# Designing a minibinder for a secondary thiamine-phosphate synthase enzyme

The target is the secondary thiamine-phosphate synthase enzyme from Sphaerobacteraceae.

Target sequence: MIRTTRVVVKIGGGYEMHDLTELVSGAIAESECRAGIVTVFVSHTTAAVTISEYEPGLIADIGPALERIAPAEIRYRHNALNHDDNAHSHLQSSIIGPSLVVPFDGGRLELGTWQRIVLIDGDTHPRDRQVVIQVMGE

Starting binder: RRMRFEIERRGDRYIVRLYFNDNGSDYYIEREFDDDDDDDPERAIRSVIRIALYFLRRRRRRR

Predicted structure:
Amino acid sequence: MIRTTRVVVKIGGGYEMHDLTELVSGAIAESECRAGIVTVFVSHTTAAVTISEYEPGLIADIGPALERIAPAEIRYRHNALNHDDNAHSHLQSSIIGPSLVVPFDGGRLELGTWQRIVLIDGDTHPRDRQVVIQVMGE
Amino acid sequence: RRMRFEIERRGDRYIVRLYFNDNGSDYYIEREFDDDDDDDPERAIRSVIRIALYFLRRRRRRR
């Protein structure tokens, strides 16, 4: 059985992290599948999904960490060619990844105690971010 | 806080959306169905409501 749900999160701009874990768990519960996999995919080139601990220190640390990898305030060919200001967010998304898969059993995600499914957004402008949650199981 | 529900017809398919807010962030959940599925409109509506309520009640489950 395959069950697909689309969730949109409205982002205010700047670095944001959103804990999606319970939306994903809700989709599994709604499907009534007992075991399988769930795919989480953000359908945007400037946002990403990953597994992280979700606590205030890490939430505060992610922006500075991403800035050290792909800072917003340097010159990028993408920005110059397209008259844009978001190359850093494109690169951050490419480096982190737009998708992940988590197995579930007994109707529960096989996450460790501190693992959460998170949406990361480093774009400069307010955005609506679509996340596709696809449950495949029995 | 207010939840808002929409049904939109798009060709031969219907889209159901449930809008809600959590901790200052705006969300919506959507499902698509057509007239040829065993899934009737009521099931699609129940699905988006169930997922949203599961999420909104998550703090109760942490106790």

All structures and outcomes here are computed predictions, and none has been checked by experiment.

## Round 1: R43E + R50K

When R43E + R50K is modeled, the complex is about as stable as before. Binder Glu43 removes a positive charge near target Arg3 but hardly reaches it, while binder Lys50 gives up arginine's salt bridge to target Glu32. The two effects may cancel. The starting design remains the running best.

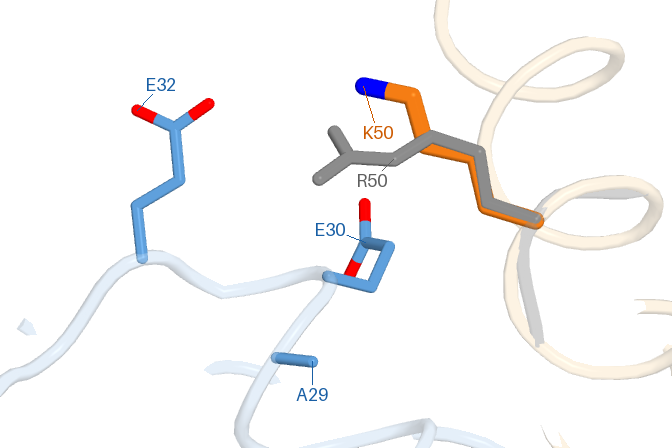
R50K near target Ala29, Glu30 and Glu32, with the old side chain gray, the new one orange and target residues blue. Each close-up shows one of several predicted models, with close polar atoms joined by dashes; some don't hold up in repeat predictions, and the text doesn't count them.

## Round 2: Y28E + R58I

The predicted affinity of the Y28E + R58I variant comes out far behind the running best. Binder Glu28 keeps the backbone hydrogen bond to target Val8. Binder Ile58 still meets target Glu22 but cannot complement its charge, and binder Arg61 loses its salt bridge there. Poorer charge pairing may contribute, and both edits are dropped.

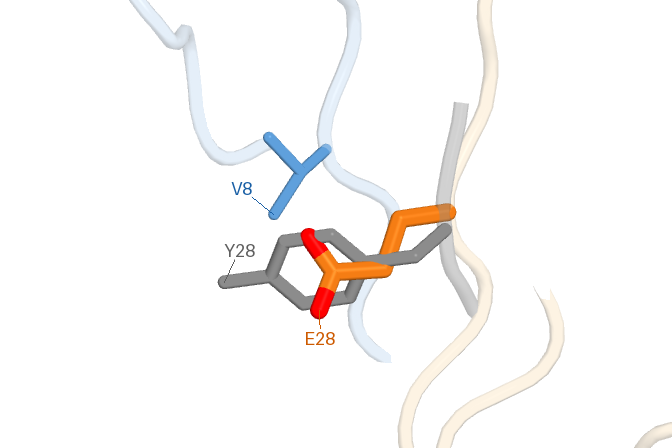
Y28E beside target Val8.

## Round 3: R31H + R50K

Within the binder, R31H + R50K leaves predicted affinity about unchanged. Binder His31 keeps a hydrogen bond to target Thr5, shedding both arginine's like-charge encounter with target Arg3 and its salt bridge to target Glu30. Binder Ser47 gains a hydrogen bond to target Arg3, while binder Lys50 largely withdraws. Gains and losses seem to balance, and the running best stands.

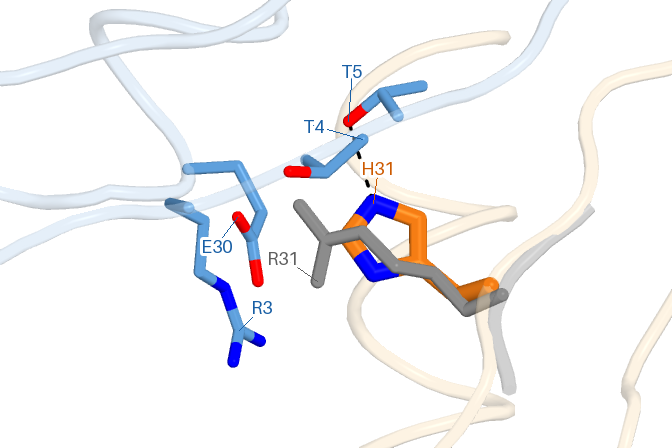
R31H with target Arg3, Thr4, Thr5 and Glu30.

## Round 4: R17K + Y28R + R31H + V48L

The predicted outcome of R17K + Y28R + R31H + V48L is a more stable complex. Binder His31 rests against target Arg3 without arginine's positive charge and keeps the hydrogen bond to the backbone of target Thr4. Target Arg3 gains a salt bridge from binder Asp39 and a hydrogen bond from binder Ser47, and binder Tyr27 bonds to target His18.

Binder Arg28 holds target Val8 as tyrosine did, and binder Lys17 and Leu48 make no steady target contact. Friendlier surroundings for target Arg3 are a plausible explanation, but R31H brings no net gain in round 3, and no edit is isolated. All four are carried forward as the running best.

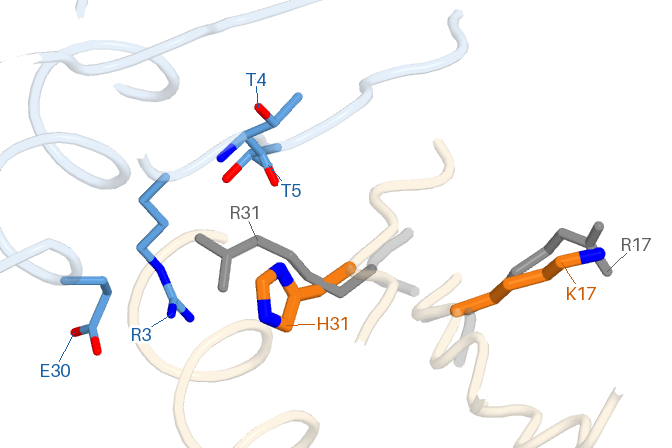
R31H and R17K, shown with target Arg3, Thr4, Thr5 and Glu30.

## Round 5: D26R + F55Y

The D26R + F55Y change seems to hurt predicted binding. Binder Arg26 gains a salt bridge to target Asp128 but brings a like charge close to target Lys10. Binder Tyr55 retains the contacts with target Glu22 and Leu23, though its hydroxyl may be costly to bury. Either edit could be responsible, and neither is kept.

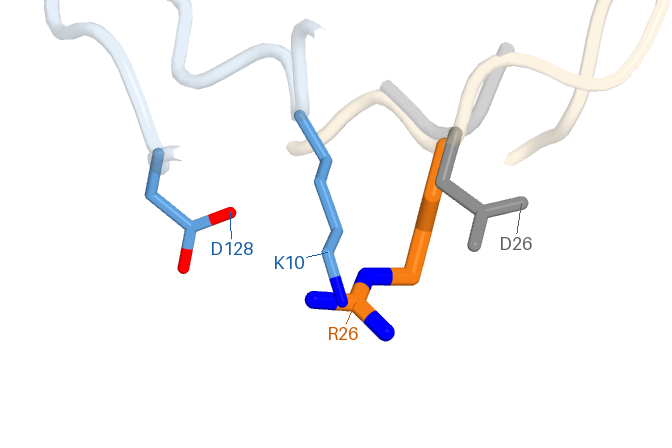
D26R with target Lys10 and Asp128.

## Round 6: R28Q + E32P + S47L + I51L

For this binder, R28Q + E32P + S47L + I51L is predicted to hinder binding severely. The variant cannot be placed reliably, so only the old contacts offer clues. Leucine cannot reproduce binder Ser47's hydrogen bonds to target Arg3 and Glu30, and it may fit the target helix less well than binder Ile51. Proline could also distort the binder's third strand. The edits are discarded.

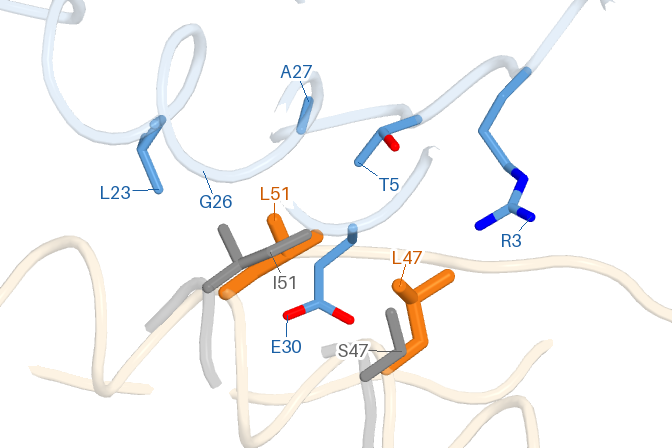
I51L and S47L among target Arg3, Leu23, Gly26, Ala27 and Glu30.

## Round 7: D26Y + F55L + R58H + R61A

When D26Y + F55L + R58H + R61A is modeled, the complex is strongly destabilized. Binder Arg61 lies along target Glu53, Tyr54 and Glu55, making a salt bridge and a hydrogen bond that alanine cannot supply. Binder Leu55 loses touch with target Glu22, and binder Tyr26 keeps only its backbone bond to target Lys10. These losses probably add up, and the running best is retained.

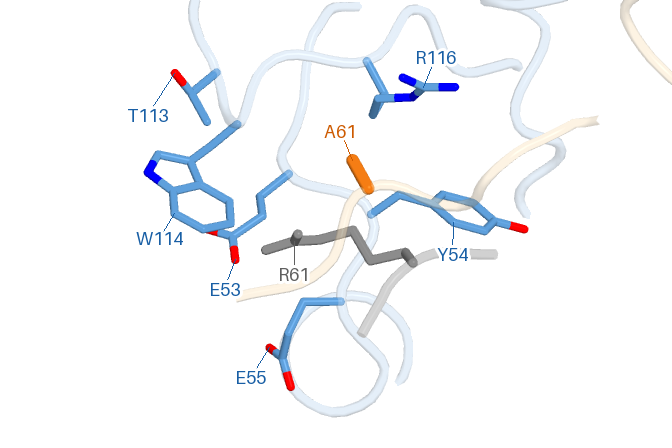
R61A near target Glu53, Tyr54, Glu55 and Trp114.

## Round 8: D26K + I51F + F55R + R61I

Set against the running best, the computed affinity of D26K + I51F + F55R + R61I falls far behind. No dependable bound arrangement emerges. Phenylalanine may be too bulky where binder Ile51 meets target Gly26 and Ala27, and binder Arg55 would put a charge beside nonpolar target Leu23. Nothing is carried forward.

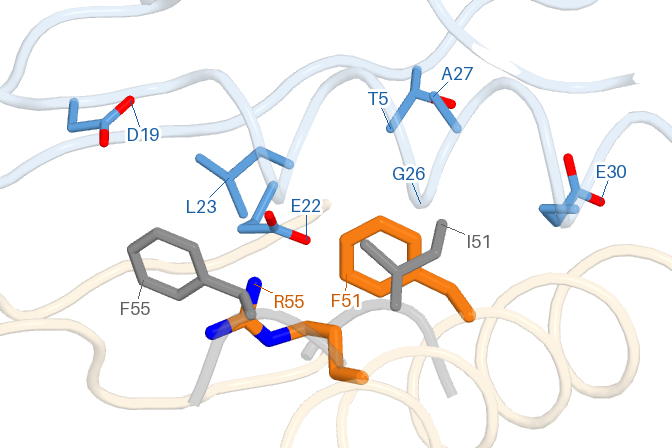
I51F and F55R with target Glu22, Leu23, Gly26 and Ala27.

## Round 9: R28Q + R50I + I51V + R58E

Within the binder, R28Q + R50I + I51V + R58E sharply decreases predicted affinity. The new contacts are uncertain. Previously, binder Arg50 pairs with target Glu30 and binder Arg58 leans on target Glu22, so removing one positive charge and reversing the other probably suits this acidic helix poorly. The variant is set aside.

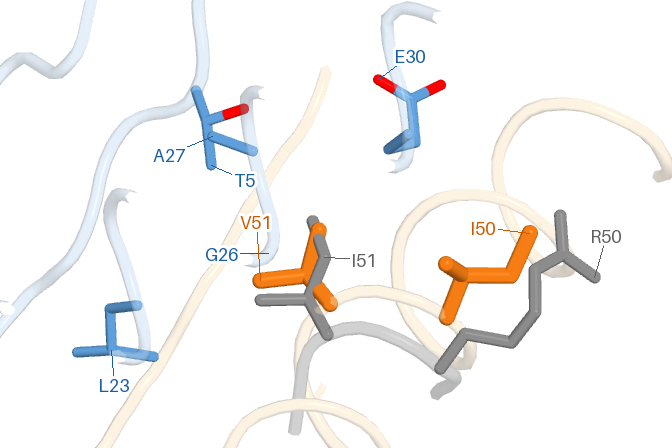
I51V and R50I with target Leu23, Gly26, Ala27 and Glu30.

## Round 10: E30L + D39F + I51W + R58F

The modeled outcome of E30L + D39F + I51W + R58F is a far less stable complex, with no trustworthy geometry. Phenylalanine cannot replace binder Asp39's salt bridge to target Arg3, and tryptophan may overfill the space held by binder Ile51. The running best is unchanged.

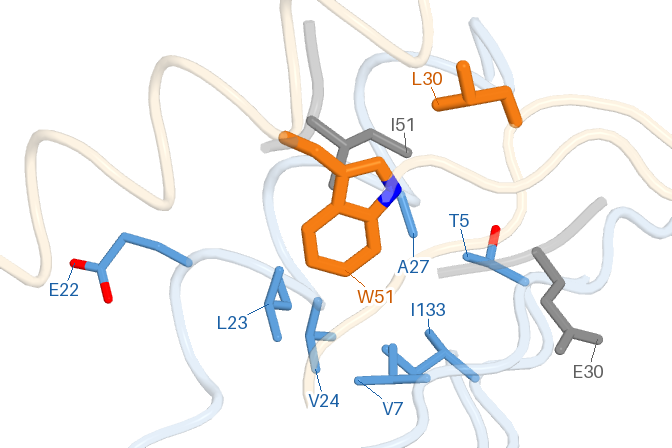
I51W and E30L overlaid on the earlier design's pose, with target Thr5, Val7, Leu23 and Ala27.

## Round 11: F55A + R63Q

The F55A + R63Q change seems to hurt in the model. Binder Ala55 still touches target Glu22 and Leu23, but presumably buries less surface than the ring. Binder Gln63 loses arginine's salt bridge to target Glu53, and binder His31 and Asp39 let go of target Arg3. Both edits are dropped.

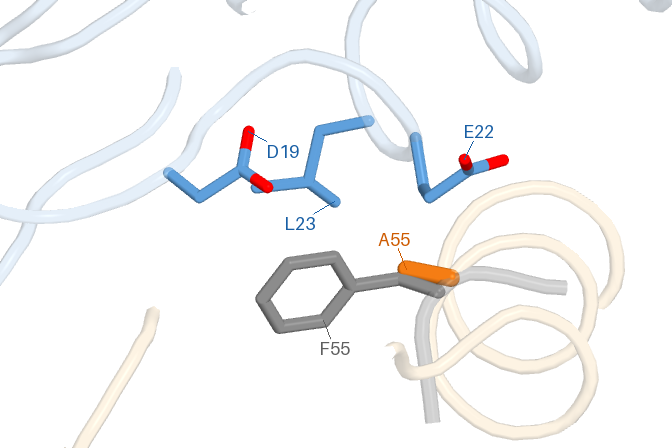
F55A beside target Asp19, Glu22 and Leu23.

## Round 12: F20Y + E30A + D39E + R61Y

For this binder, F20Y + E30A + D39E + R61Y is expected to hinder binding greatly. Tyrosine cannot keep binder Arg61's salt bridge to target Glu53, and lengthening binder Asp39 might upset its pairing with target Arg3. With the variant's placement unresolved, contacts cannot settle the cause. No edit is kept.

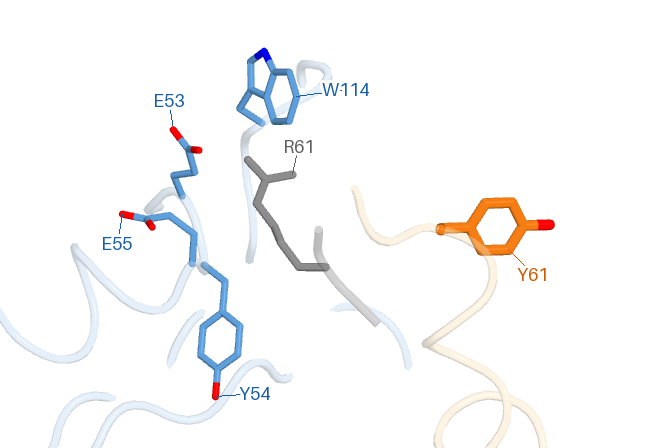
R61Y overlaid on the earlier design's pose, with target Glu53, Tyr54, Glu55 and Trp114.

## Round 13: S47A + R58E

When S47A + R58E is modeled, the complex is greatly destabilized. Binder Ala47 stays against target Glu30 but lacks the hydroxyl that bonds to that residue and to target Arg3. Binder Glu58 now sets a negative charge against target Glu22. Both changes plausibly cost stability, and the running best stands.

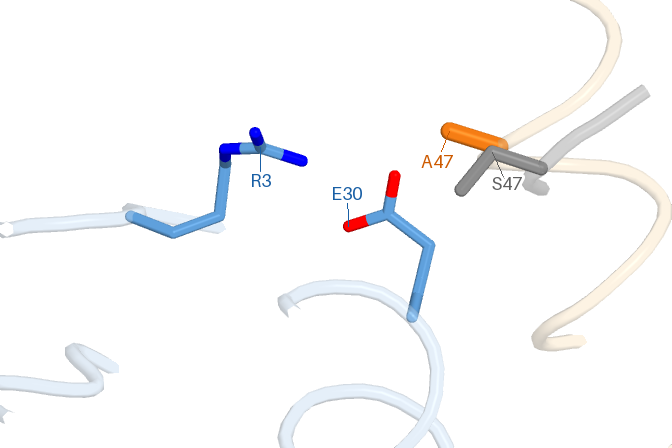
S47A with target Arg3 and Glu30.

## Round 14: E30Q + F55Y

The predicted affinity of E30Q + F55Y comes out behind the running best. Binder Gln30 keeps its backbone bond to target Arg6, and binder Tyr55 still covers target Glu22 and Leu23, but binder His31 and Ser47 lose their hold on target Arg3. F55Y also appears in round 5, which casts suspicion on the hydroxyl without isolating it. Neither edit is retained.

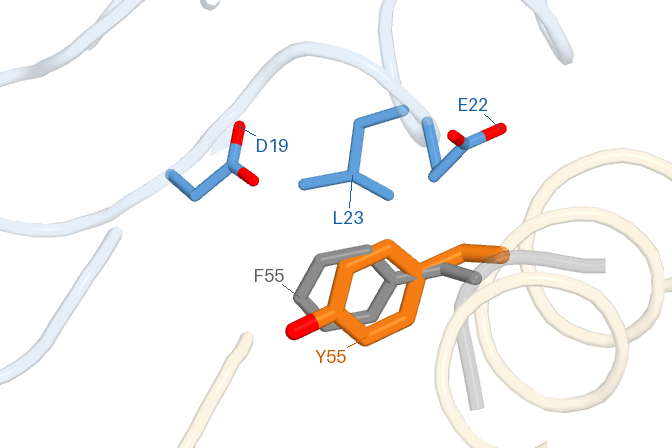
F55Y beside target Asp19, Glu22 and Leu23.

## Round 15: S25T + I29L

Within the binder, S25T + I29L increases predicted affinity. Binder Thr25 settles against target His18, which serine only grazes, and binder Leu29 contacts target Val7 as isoleucine did. The extra methyl group and altered branching may improve the fit along the strand, even though binder Tyr27 loses its hydrogen bond to target His18 and binder Arg63 its salt bridge to target Glu53. Both edits join the running best.

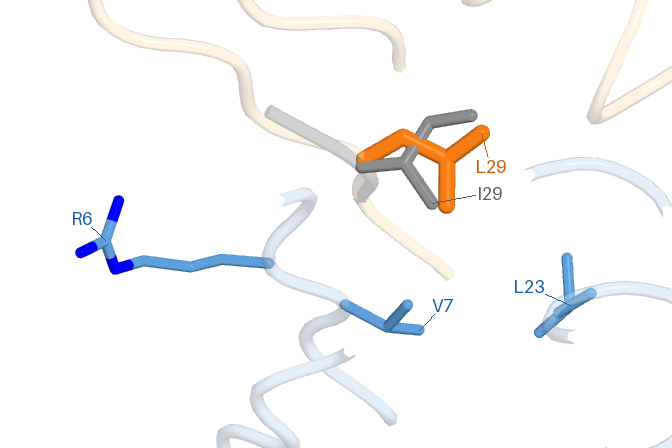
I29L with target Arg6, Val7 and Leu23.

## Round 16: Y27R + E30M + I51L + Y54N

The computed outcome of Y27R + E30M + I51L + Y54N is a much weaker complex whose arrangement is unclear. Binder Tyr27 normally covers target Val9 and Leu23, a nonpolar patch unlikely to welcome arginine. Replacing binder Ile51 and Tyr54 may also loosen the fit against the target helix. The edits are discarded.

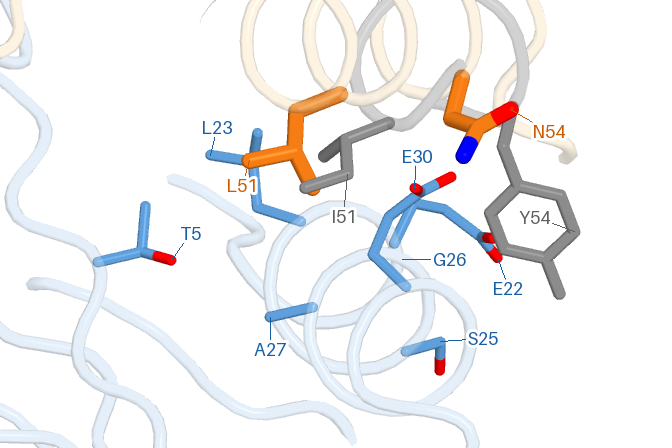
I51L and Y54N with target Glu22, Leu23, Ser25, Gly26 and Ala27.

## Round 17: R50K + F55A

The R50K + F55A change seems to hurt modeled binding. Binder Lys50 scarcely reaches target Glu30, where arginine forms a salt bridge. Binder Ala55 keeps phenylalanine's partners with a much smaller side chain, and binder Ile51 loses contact with target Leu23. Since R50K appears in two neutral variants, the missing ring is the likelier cause. Neither edit is kept.

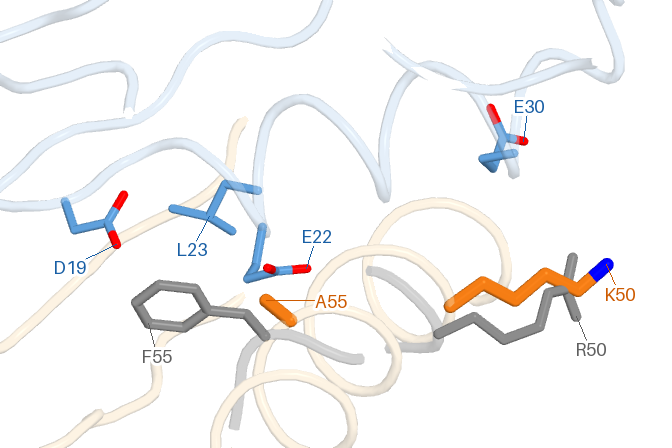
F55A and R50K with target Asp19, Glu22, Leu23 and Glu30.

## What the target wants from a binder

The overall best design carries R17K + S25T + Y28R + I29L + R31H + V48L, from rounds 4 and 15. It is predicted to bind far better than the start, and its interface is modeled with confidence.

Final binder: RRMRFEIERRGDRYIVKLYFNDNGTDYRLEHEFDDDDDDDPERAIRSLIRIALYFLRRRRRRR

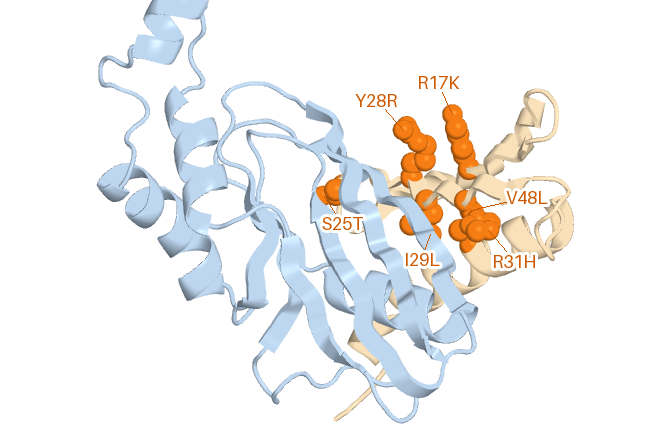
The final complex, with the target pale blue, the binder pale orange and side chains that differ from the start as orange spheres.

The predictions favor a binder strand whose residues 26, 28 and 30 pair through the backbone with target Lys10, Val8 and Arg6. Alongside them, binder Thr25, Tyr27 and Leu29 offer largely nonpolar surfaces to target His18, Val9 and Val7. Around target Arg3, the favored binder set is histidine at 31, aspartate at 39 and a small, hydrogen-bonding serine at 47.

Against the target helix, the predictions favor binder Ile51 and the aromatic Tyr54 and Phe55, flanked by binder Arg50 and Arg58 facing target Glu30 and Glu22. Every variant replacing binder Ile51 or Arg58 fares far worse, and every one replacing binder Phe55 falls behind, although these edits never come alone. With that caveat, the models argue against reshaping these nonpolar contacts, removing the hydroxyl of binder Ser47, or placing like charges beside target Lys10 and Glu22.